Mutating a nanobody against a Treponema acyltransferase

This site on a Treponema acyltransferase poses a mixed chemical problem. Its strands and loops present hydrophobic side chains alongside charged and polar groups, so a binder has to cover the greasy surface without stripping water from polar atoms and leaving them unpaired. The structures and binding outcomes here are all computed predictions, and none is measured.

Target sequence: MRSHRSEYKFKRIFIHFFRPLIENCVFISGFQRAKLFRLIGYKNIGKEVFLGCNAIVCKGVKIGKNCIVGAGSVVTKNLEENSVYAGVPAKKVGEHIL

Starting nanobody: QVQLVETGGGLVQAGGSLRLSCVASGGGSMILHMGWFRQAPGKERDFVAGIDLVFDRIYYQDSVKGRFTISRDNAKNTVYLQMNSLKPEDTAVYYCKARVFYTGGPPTVDDVWGRGTLVTVSS

Predicted starting complex, target first:
Amino acid sequence: MRSHRSEYKFKRIFIHFFRPLIENCVFISGFQRAKLFRLIGYKNIGKEVFLGCNAIVCKGVKIGKNCIVGAGSVVTKNLEENSVYAGVPAKKVGEHIL
Amino acid sequence: QVQLVETGGGLVQAGGSLRLSCVASGGGSMILHMGWFRQAPGKERDFVAGIDLVFDRIYYQDSVKGRFTISRDNAKNTVYLQMNSLKPEDTAVYYCKARVFYTGGPPTVDDVWGRGTLVTVSS
Repeated sequence: MRSHRSEYKFKRIFIHFFRPLIENCVFISGFQRAKLFRLIGYKNIGKEVFLGCNAIVCKGVKIGKNCIVGAGSVVTKNLEENSVYAGVPAKKVGEHIL
Repeated sequence: QVQLVETGGGLVQAGGSLRLSCVASGGGSMILHMGWFRQAPGKERDFVAGIDLVFDRIYYQDSVKGRFTISRDNAKNTVYLQMNSLKPEDTAVYYCKARVFYTGGPPTVDDVWGRGTLVTVSS
């Protein structure tokens, strides 16, 4: 069945279970959080991204490499590389370059 | 807010060594990177070495690679610059810089500079 409703519901339940654990875990760094998001299927998060605690990344959003997303932010649009974002909705607040 | 204090400057003979320290203090912020710049008499302020504290990446100006080593002590919010095999051309005021992400109000990213420490390398 091309639209296996039970399969799609299982994927959604799986992501819903693990997503909050990753978002809210205070024992992992923002770098580890971003890595775990990529592992559970957020393929559009670039390398070396820092996601602060309780940051929400909307589905389909692309996050460029070397970005920092502040704690509690809600990312609703694509993020440019080498940048710092914060807020609800997340907006660019600075550069992350030496 | 965040304040940077450099220590460790002084007078040293060519071939000698010095260790600079930069202590960051202040709350409500996340320091994204810290590093060292220097300004020789009559010249512009130039990058020397830096460390990205979020991703643990280290950068050096080519002229100091192999001679200078940047390191950090996260427990003390301190960054060090170990300067070995010093040359007269290393004579400059060395400034600590930090890029800081402030989250205690409207979020901002600002650069903070120390007041500098003088390093003189005699022939």

Numbering is sequential along each chain, with no antibody scheme. Target residues are labelled as such, and all others belong to the nanobody. Each candidate is made from the parent, the best design so far, and compared with it.

At the start, Met30 and Leu32 of CDR1 and Val54 and Phe55 of CDR2 cover the surface around target Phe50, Ile68 and His96. In CDR3, Phe101, Pro107 and Val109 lie over the patch around target Val84, Ala86 and Val93.

The first candidate combines Val54 to Ser, Tyr59 to Ile and Pro107 to Lys, and is predicted to be highly detrimental to binding. In the parent, Val54 rests on target Phe50 and Ile68, Tyr59 on target Leu98, and Pro107 on target Ala86 and Val93. The candidate has no reliable placement on the target. Putting polar groups against hydrophobic patches is a plausible cause, but the mutations cannot be separated.

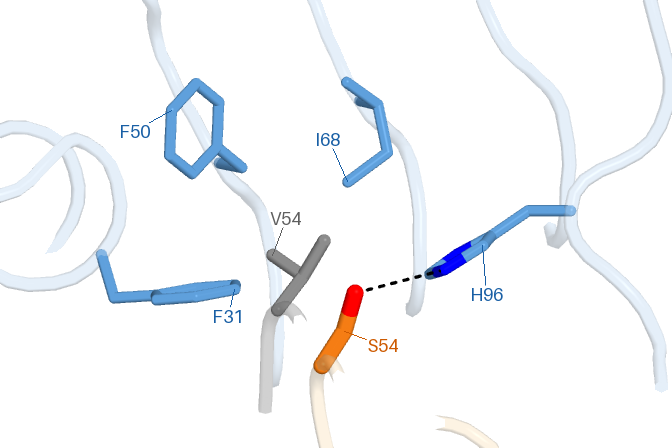
Val54 to Ser, with the old side chain in gray, the new one in orange, and target Phe31, Phe50, Ile68 and His96 in blue. Throughout, dashed lines are the polar contacts of just the one model drawn; only those that persist from model to model count as bonds in the text.

Note on Tyr59 to Lys: it improves predicted affinity. This CDR2 position touches target Leu98 before and after, while Arg99 loses a hydrogen bond to the backbone of target Ile97. The contacts do not explain the gain, though lysine might suit the carboxylate at the end of the target chain. This candidate becomes the parent.

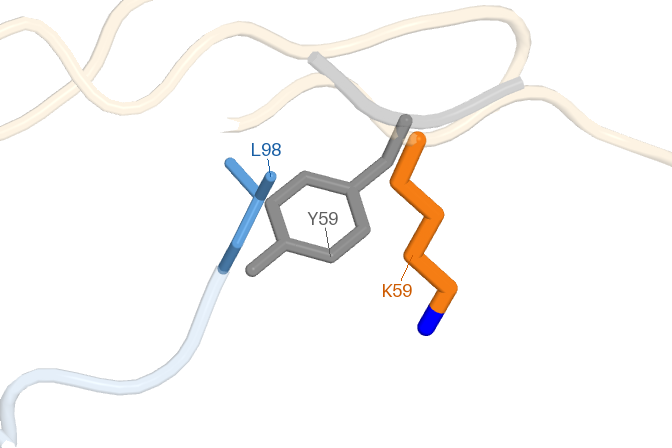
Tyr59 to Lys beside target Leu98.

The Asp52 to Tyr variant is modelled as affinity-enhancing. Aspartate in CDR2 hydrogen-bonds to target His96, whereas tyrosine lies along target His96, Ile97 and Leu98 and bonds to the backbone of that leucine. His33 also gains packing against target Ile97, and Phe55 against target Asn66. The ring probably helps by covering more of the target's tail than a short carboxylate can. Tyr52 is carried forward.

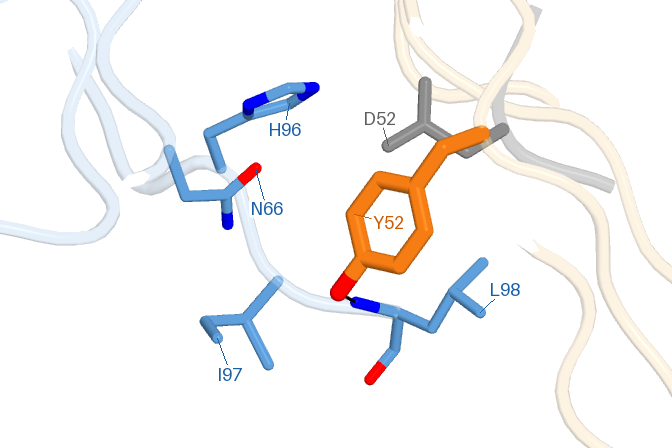
Asp52 to Tyr among target Asn66, His96, Ile97 and Leu98.

In silico, His33 to Ile should not alter affinity. The parent's histidine, in CDR1, touches target Ile97 and Leu98 and hydrogen-bonds to the backbone of the former. Isoleucine gives up that bond but extends the packing to target His96, perhaps an even trade. The parent is unchanged.

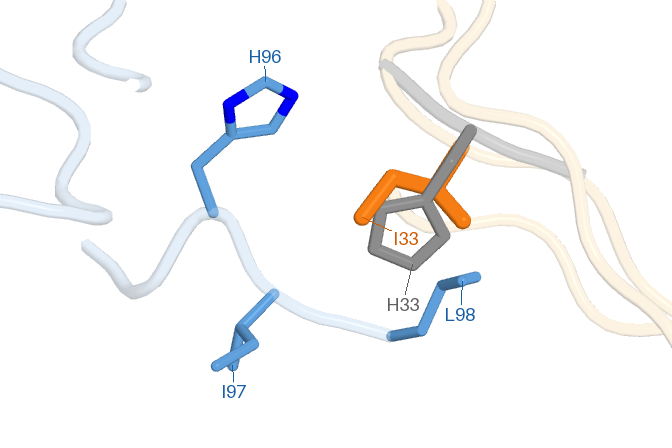
His33 to Ile with target His96, Ile97 and Leu98.

Val109 to Tyr is expected to be severely detrimental to binding relative to the parent. Valine sits against target Val84, Val93 and Gly94, and with tyrosine the complex can no longer be modelled with confidence. A space that suits a compact branched side chain may be too tight for a phenol ring. Val109 stays.

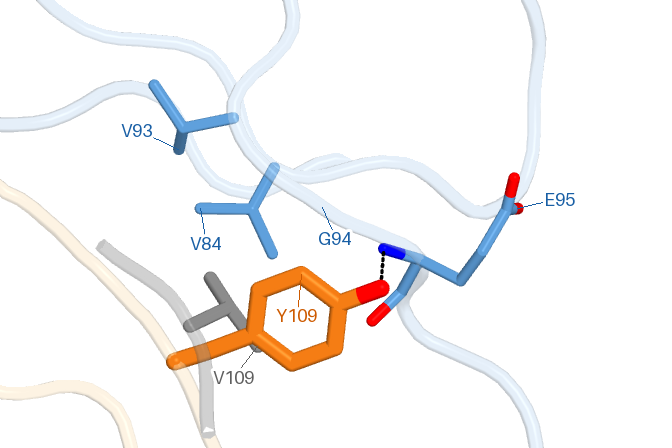
Val109 to Tyr near target Val84, Val93, Gly94 and Glu95.

Note on Ile58 to Glu: it leaves computed affinity about where it is. Neither side chain makes lasting contact with the target from this CDR2 position, which may be why even a new charge is tolerated. The mutation is not kept.

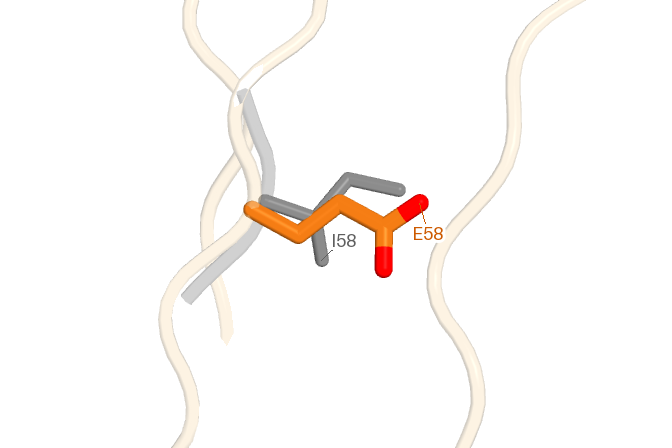
Ile58 to Glu, with no target residue close enough to draw.

The Ile31 to Leu variant is predicted to be affinity-preserving. It exchanges hydrophobic isomers in CDR1, and neither engages the target consistently, so the interface has little reason to respond. Ile31 remains.

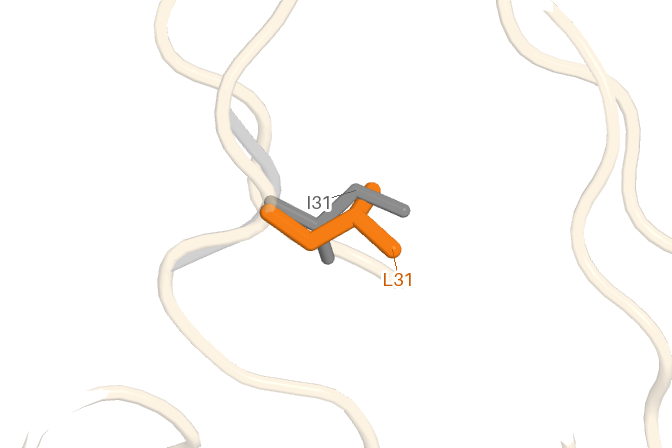
Ile31 to Leu, with no target residue in drawing range.

In silico, Gly50 to Arg, Val54 to Leu and Phe55 to Trp together should lower affinity sharply. Gly50 in CDR2 grazes target Leu98, while arginine finds no stable partner on the target. Leu54 keeps the valine's contacts and adds target Phe31. Trp55 reaches target Leu98 and bonds to the backbone of target Glu48, but gives up the phenylalanine's contacts with target Val49, Phe50 and Asn66. His33 also loses its hold on target Ile97. The added bulk may distort the fit, though no single mutation can be blamed. The parent stands.

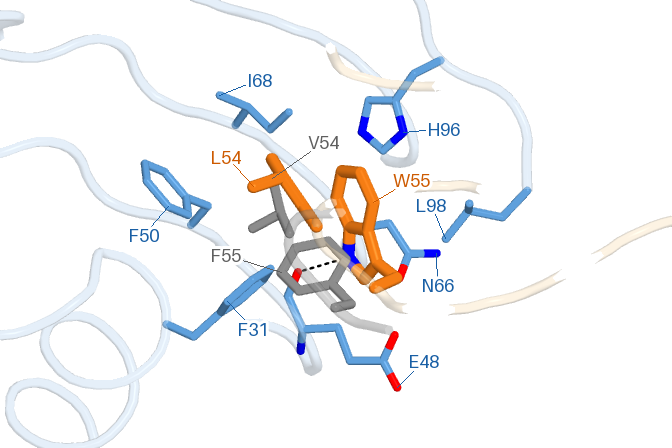
Phe55 to Trp and Val54 to Leu amid target Phe31, Glu48, Phe50, Ile68 and Leu98.

His33 to Gln is predicted to be neutral for binding. Glutamine touches target His96 and Leu98 but drops both the packing and the backbone hydrogen bond with target Ile97. Taken with the isoleucine result, this suggests that the histidine's bond is dispensable. Glutamine is not adopted.

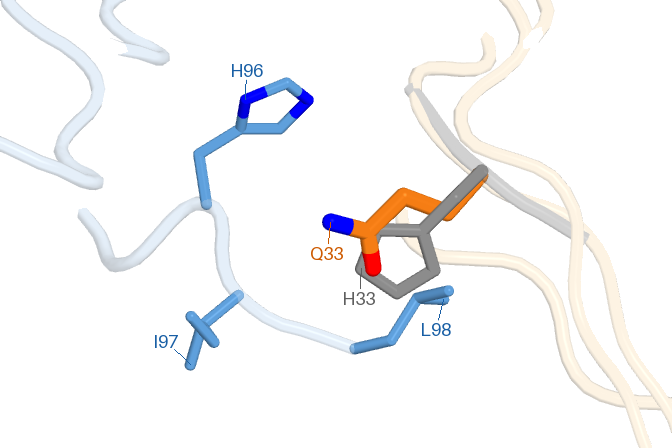
His33 to Gln beside target His96, Ile97 and Leu98.

Note on Arg57 to Lys: modelled affinity is essentially unchanged. Lysine preserves the CDR2 salt bridge to target Glu48, without arginine's packing on that residue or its hydrogen bond to target Asn66. The charge may therefore matter more than the shape of the guanidinium group. Arg57 stays.

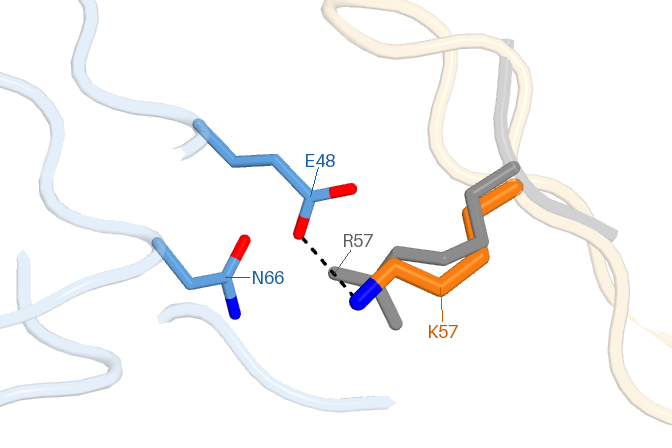
Arg57 to Lys with target Glu48 and Asn66.

The variant with Leu32 to Val, Tyr52 to Pro and Val54 to Met is computed to be strongly affinity-lowering. Val32 retains contact with target Ile68 and His96. Pro52 merely brushes target His96 where tyrosine covers the tail, and Met54 fails to settle on target Phe50 and Ile68. Lys97 and Arg99 now meet target Leu98, while Lys59 leaves it. Lost CDR2 packing, perhaps with backbone strain from proline, could account for the combined result. All three are discarded.

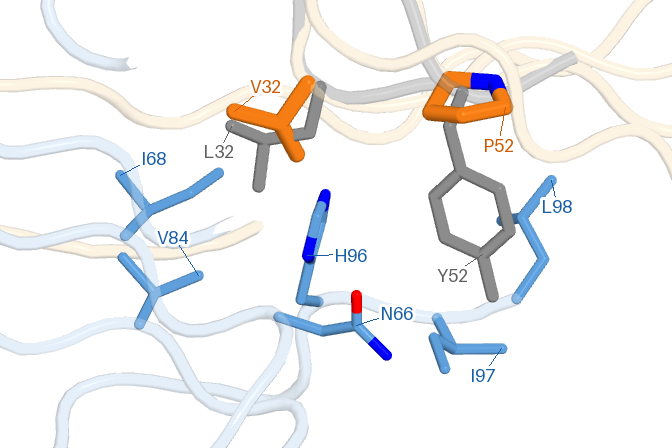
Tyr52 to Pro and Leu32 to Val near target Ile68, His96, Ile97 and Leu98.

In silico, Ser29 to Ala, His33 to Thr and Gly104 to Gln together should raise affinity. Positions 29 in CDR1 and 104 in CDR3 have no persistent target contact before or after. Thr33 keeps target Leu98 but releases target Ile97, against which Arg99 now packs. Tyr52 gains target Asn66 and loses its backbone bond to target Leu98. A smaller residue at 33 may let its neighbours settle, but no mutation is isolated here. All three enter the parent.

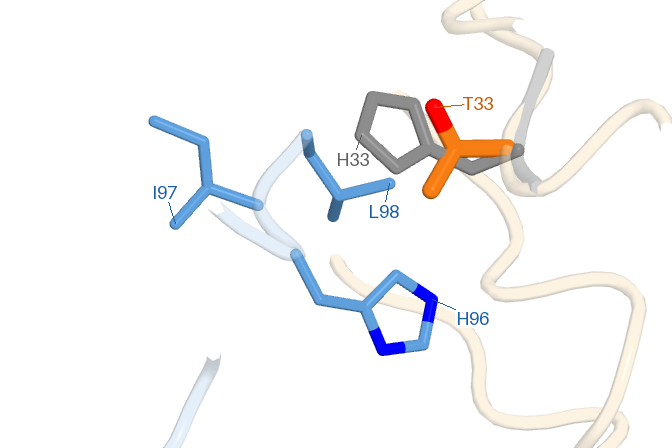
His33 to Thr alongside target His96, Ile97 and Leu98.

Phe55 to Leu is expected to be detrimental to binding. Phenylalanine spans target Phe31, Glu48, Val49, Phe50, Asn66, Ile68 and His96, whereas leucine reaches only target Phe31 and Glu48. Tyr52 and Arg57 lose some packing as well. Hydrophobicity alone seems insufficient without the reach and flat face of the ring, and Phe55 is retained.

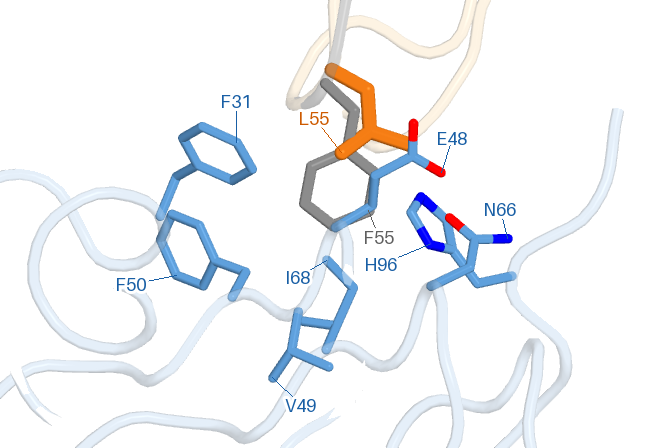
Phe55 to Leu among target Phe31, Glu48, Val49, Phe50, Asn66, Ile68 and His96.

Note on Tyr52 to Asp: it weakens predicted affinity. The reversion restores the hydrogen bond to target His96 but removes the ring's packing on target Asn66, His96, Ile97 and Leu98. Leu32, Arg99 and framework Phe47 also lose contacts. Tyrosine is thus preferred in this background too, and it stays.

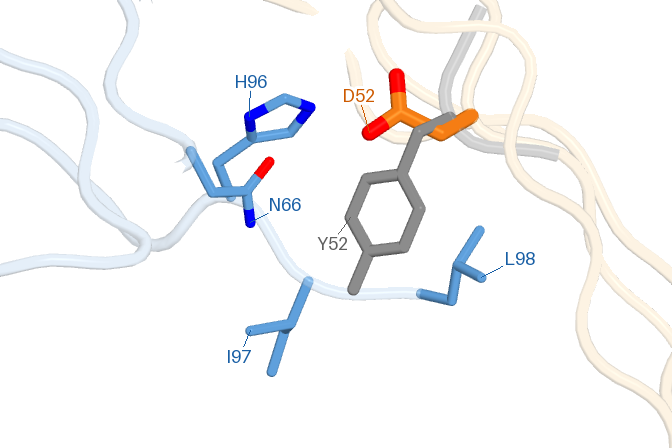
Tyr52 to Asp with target Asn66, His96, Ile97 and Leu98.

The Gly50 to Val variant is modelled as strongly affinity-lowering. Valine presses against target Leu98, which glycine only skims, and Tyr52 regains its backbone bond there. However, Thr33 loses target Leu98, Leu32 loses target Ile68, and Tyr52 loses target Asn66. The new side chain probably takes up room that the tail needs, gaining a local contact at the expense of the wider fit. Gly50 remains.

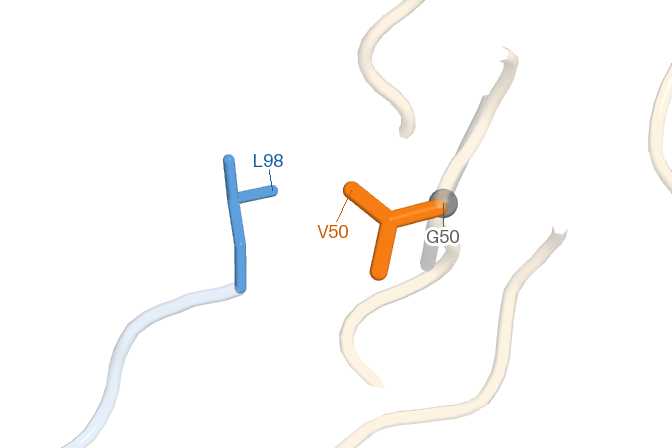
Gly50 to Val next to target Leu98.

In silico, Gly50 to Trp, Lys59 to Tyr and Lys97 to Leu together should lower affinity greatly. In the parent, Lys59 lies against target Leu98, with Gly50 and CDR3 Lys97 just within reach of it. No dependable bound arrangement emerges for the candidate. Crowding at position 50 would agree with the valine result, but the other mutations may contribute. None is kept.

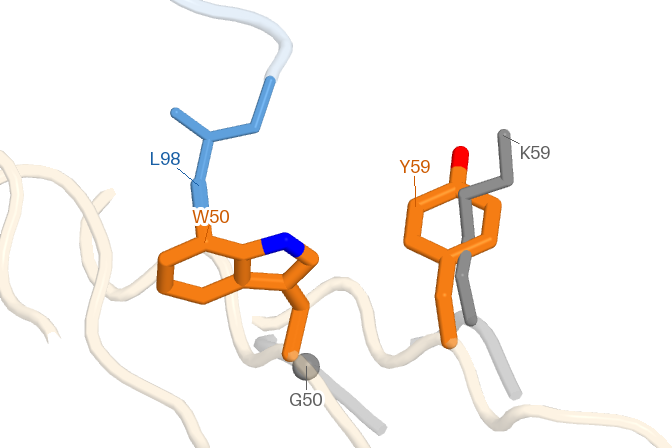
Gly50 to Trp and Lys59 to Tyr around target Leu98.

Tyr52 to Gln is predicted to be detrimental to binding. Glutamine bonds to the backbone of target His96 and touches target Leu98, but lacks the ring's packing on target Asn66, His96 and Ile97. Phe47, Phe55 and Arg57 lose contacts too. As with aspartate, a hydrogen bond appears to be a poor substitute for broad aromatic coverage, and the parent keeps tyrosine.

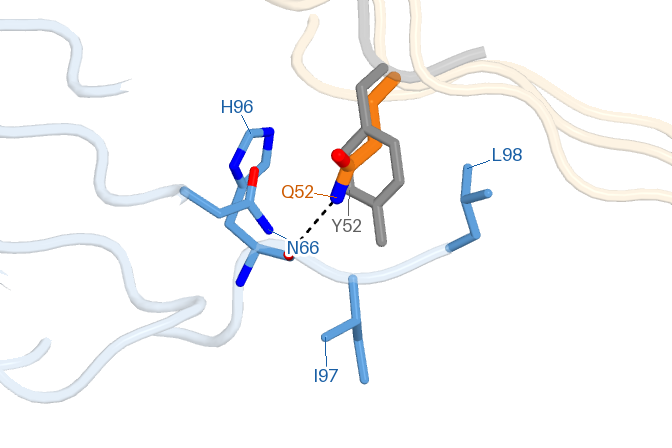
Tyr52 to Gln beside target Asn66, His96, Ile97 and Leu98.

The best design overall carries Ser29 to Ala, His33 to Thr, Asp52 to Tyr, Tyr59 to Lys and Gly104 to Gln. Its predicted binding is far better than that of the starting nanobody, and its interface is modelled with confidence.

Final nanobody: QVQLVETGGGLVQAGGSLRLSCVASGGGAMILTMGWFRQAPGKERDFVAGIYLVFDRIKYQDSVKGRFTISRDNAKNTVYLQMNSLKPEDTAVYYCKARVFYTQGPPTVDDVWGRGTLVTVSS

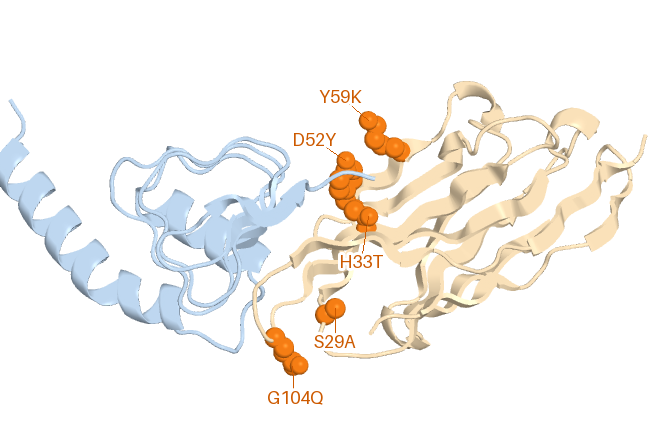
The whole final complex, with the target in pale blue, the nanobody in pale orange, and side chains that differ from the start as orange spheres.

The predictions favor an aromatic core in CDR2, with Phe55 across the surface around target Phe50 and Ile68, and Tyr52 along the tail from target His96 to Leu98. Hydrophobic Met30, Leu32 and Val54 flank this core, while Phe101, Pro107 and a compact Val109 cover the neighbouring strands. Lysine is preferred to tyrosine at 59, either arginine or lysine at 57 pairs with target Glu48, and position 33 accepts varied side chains. The predictions argue against adding a side chain at Gly50, placing a large ring at 109, or trading the rings at 52 and 55 for smaller residues, even when the exchange offers a new hydrogen bond.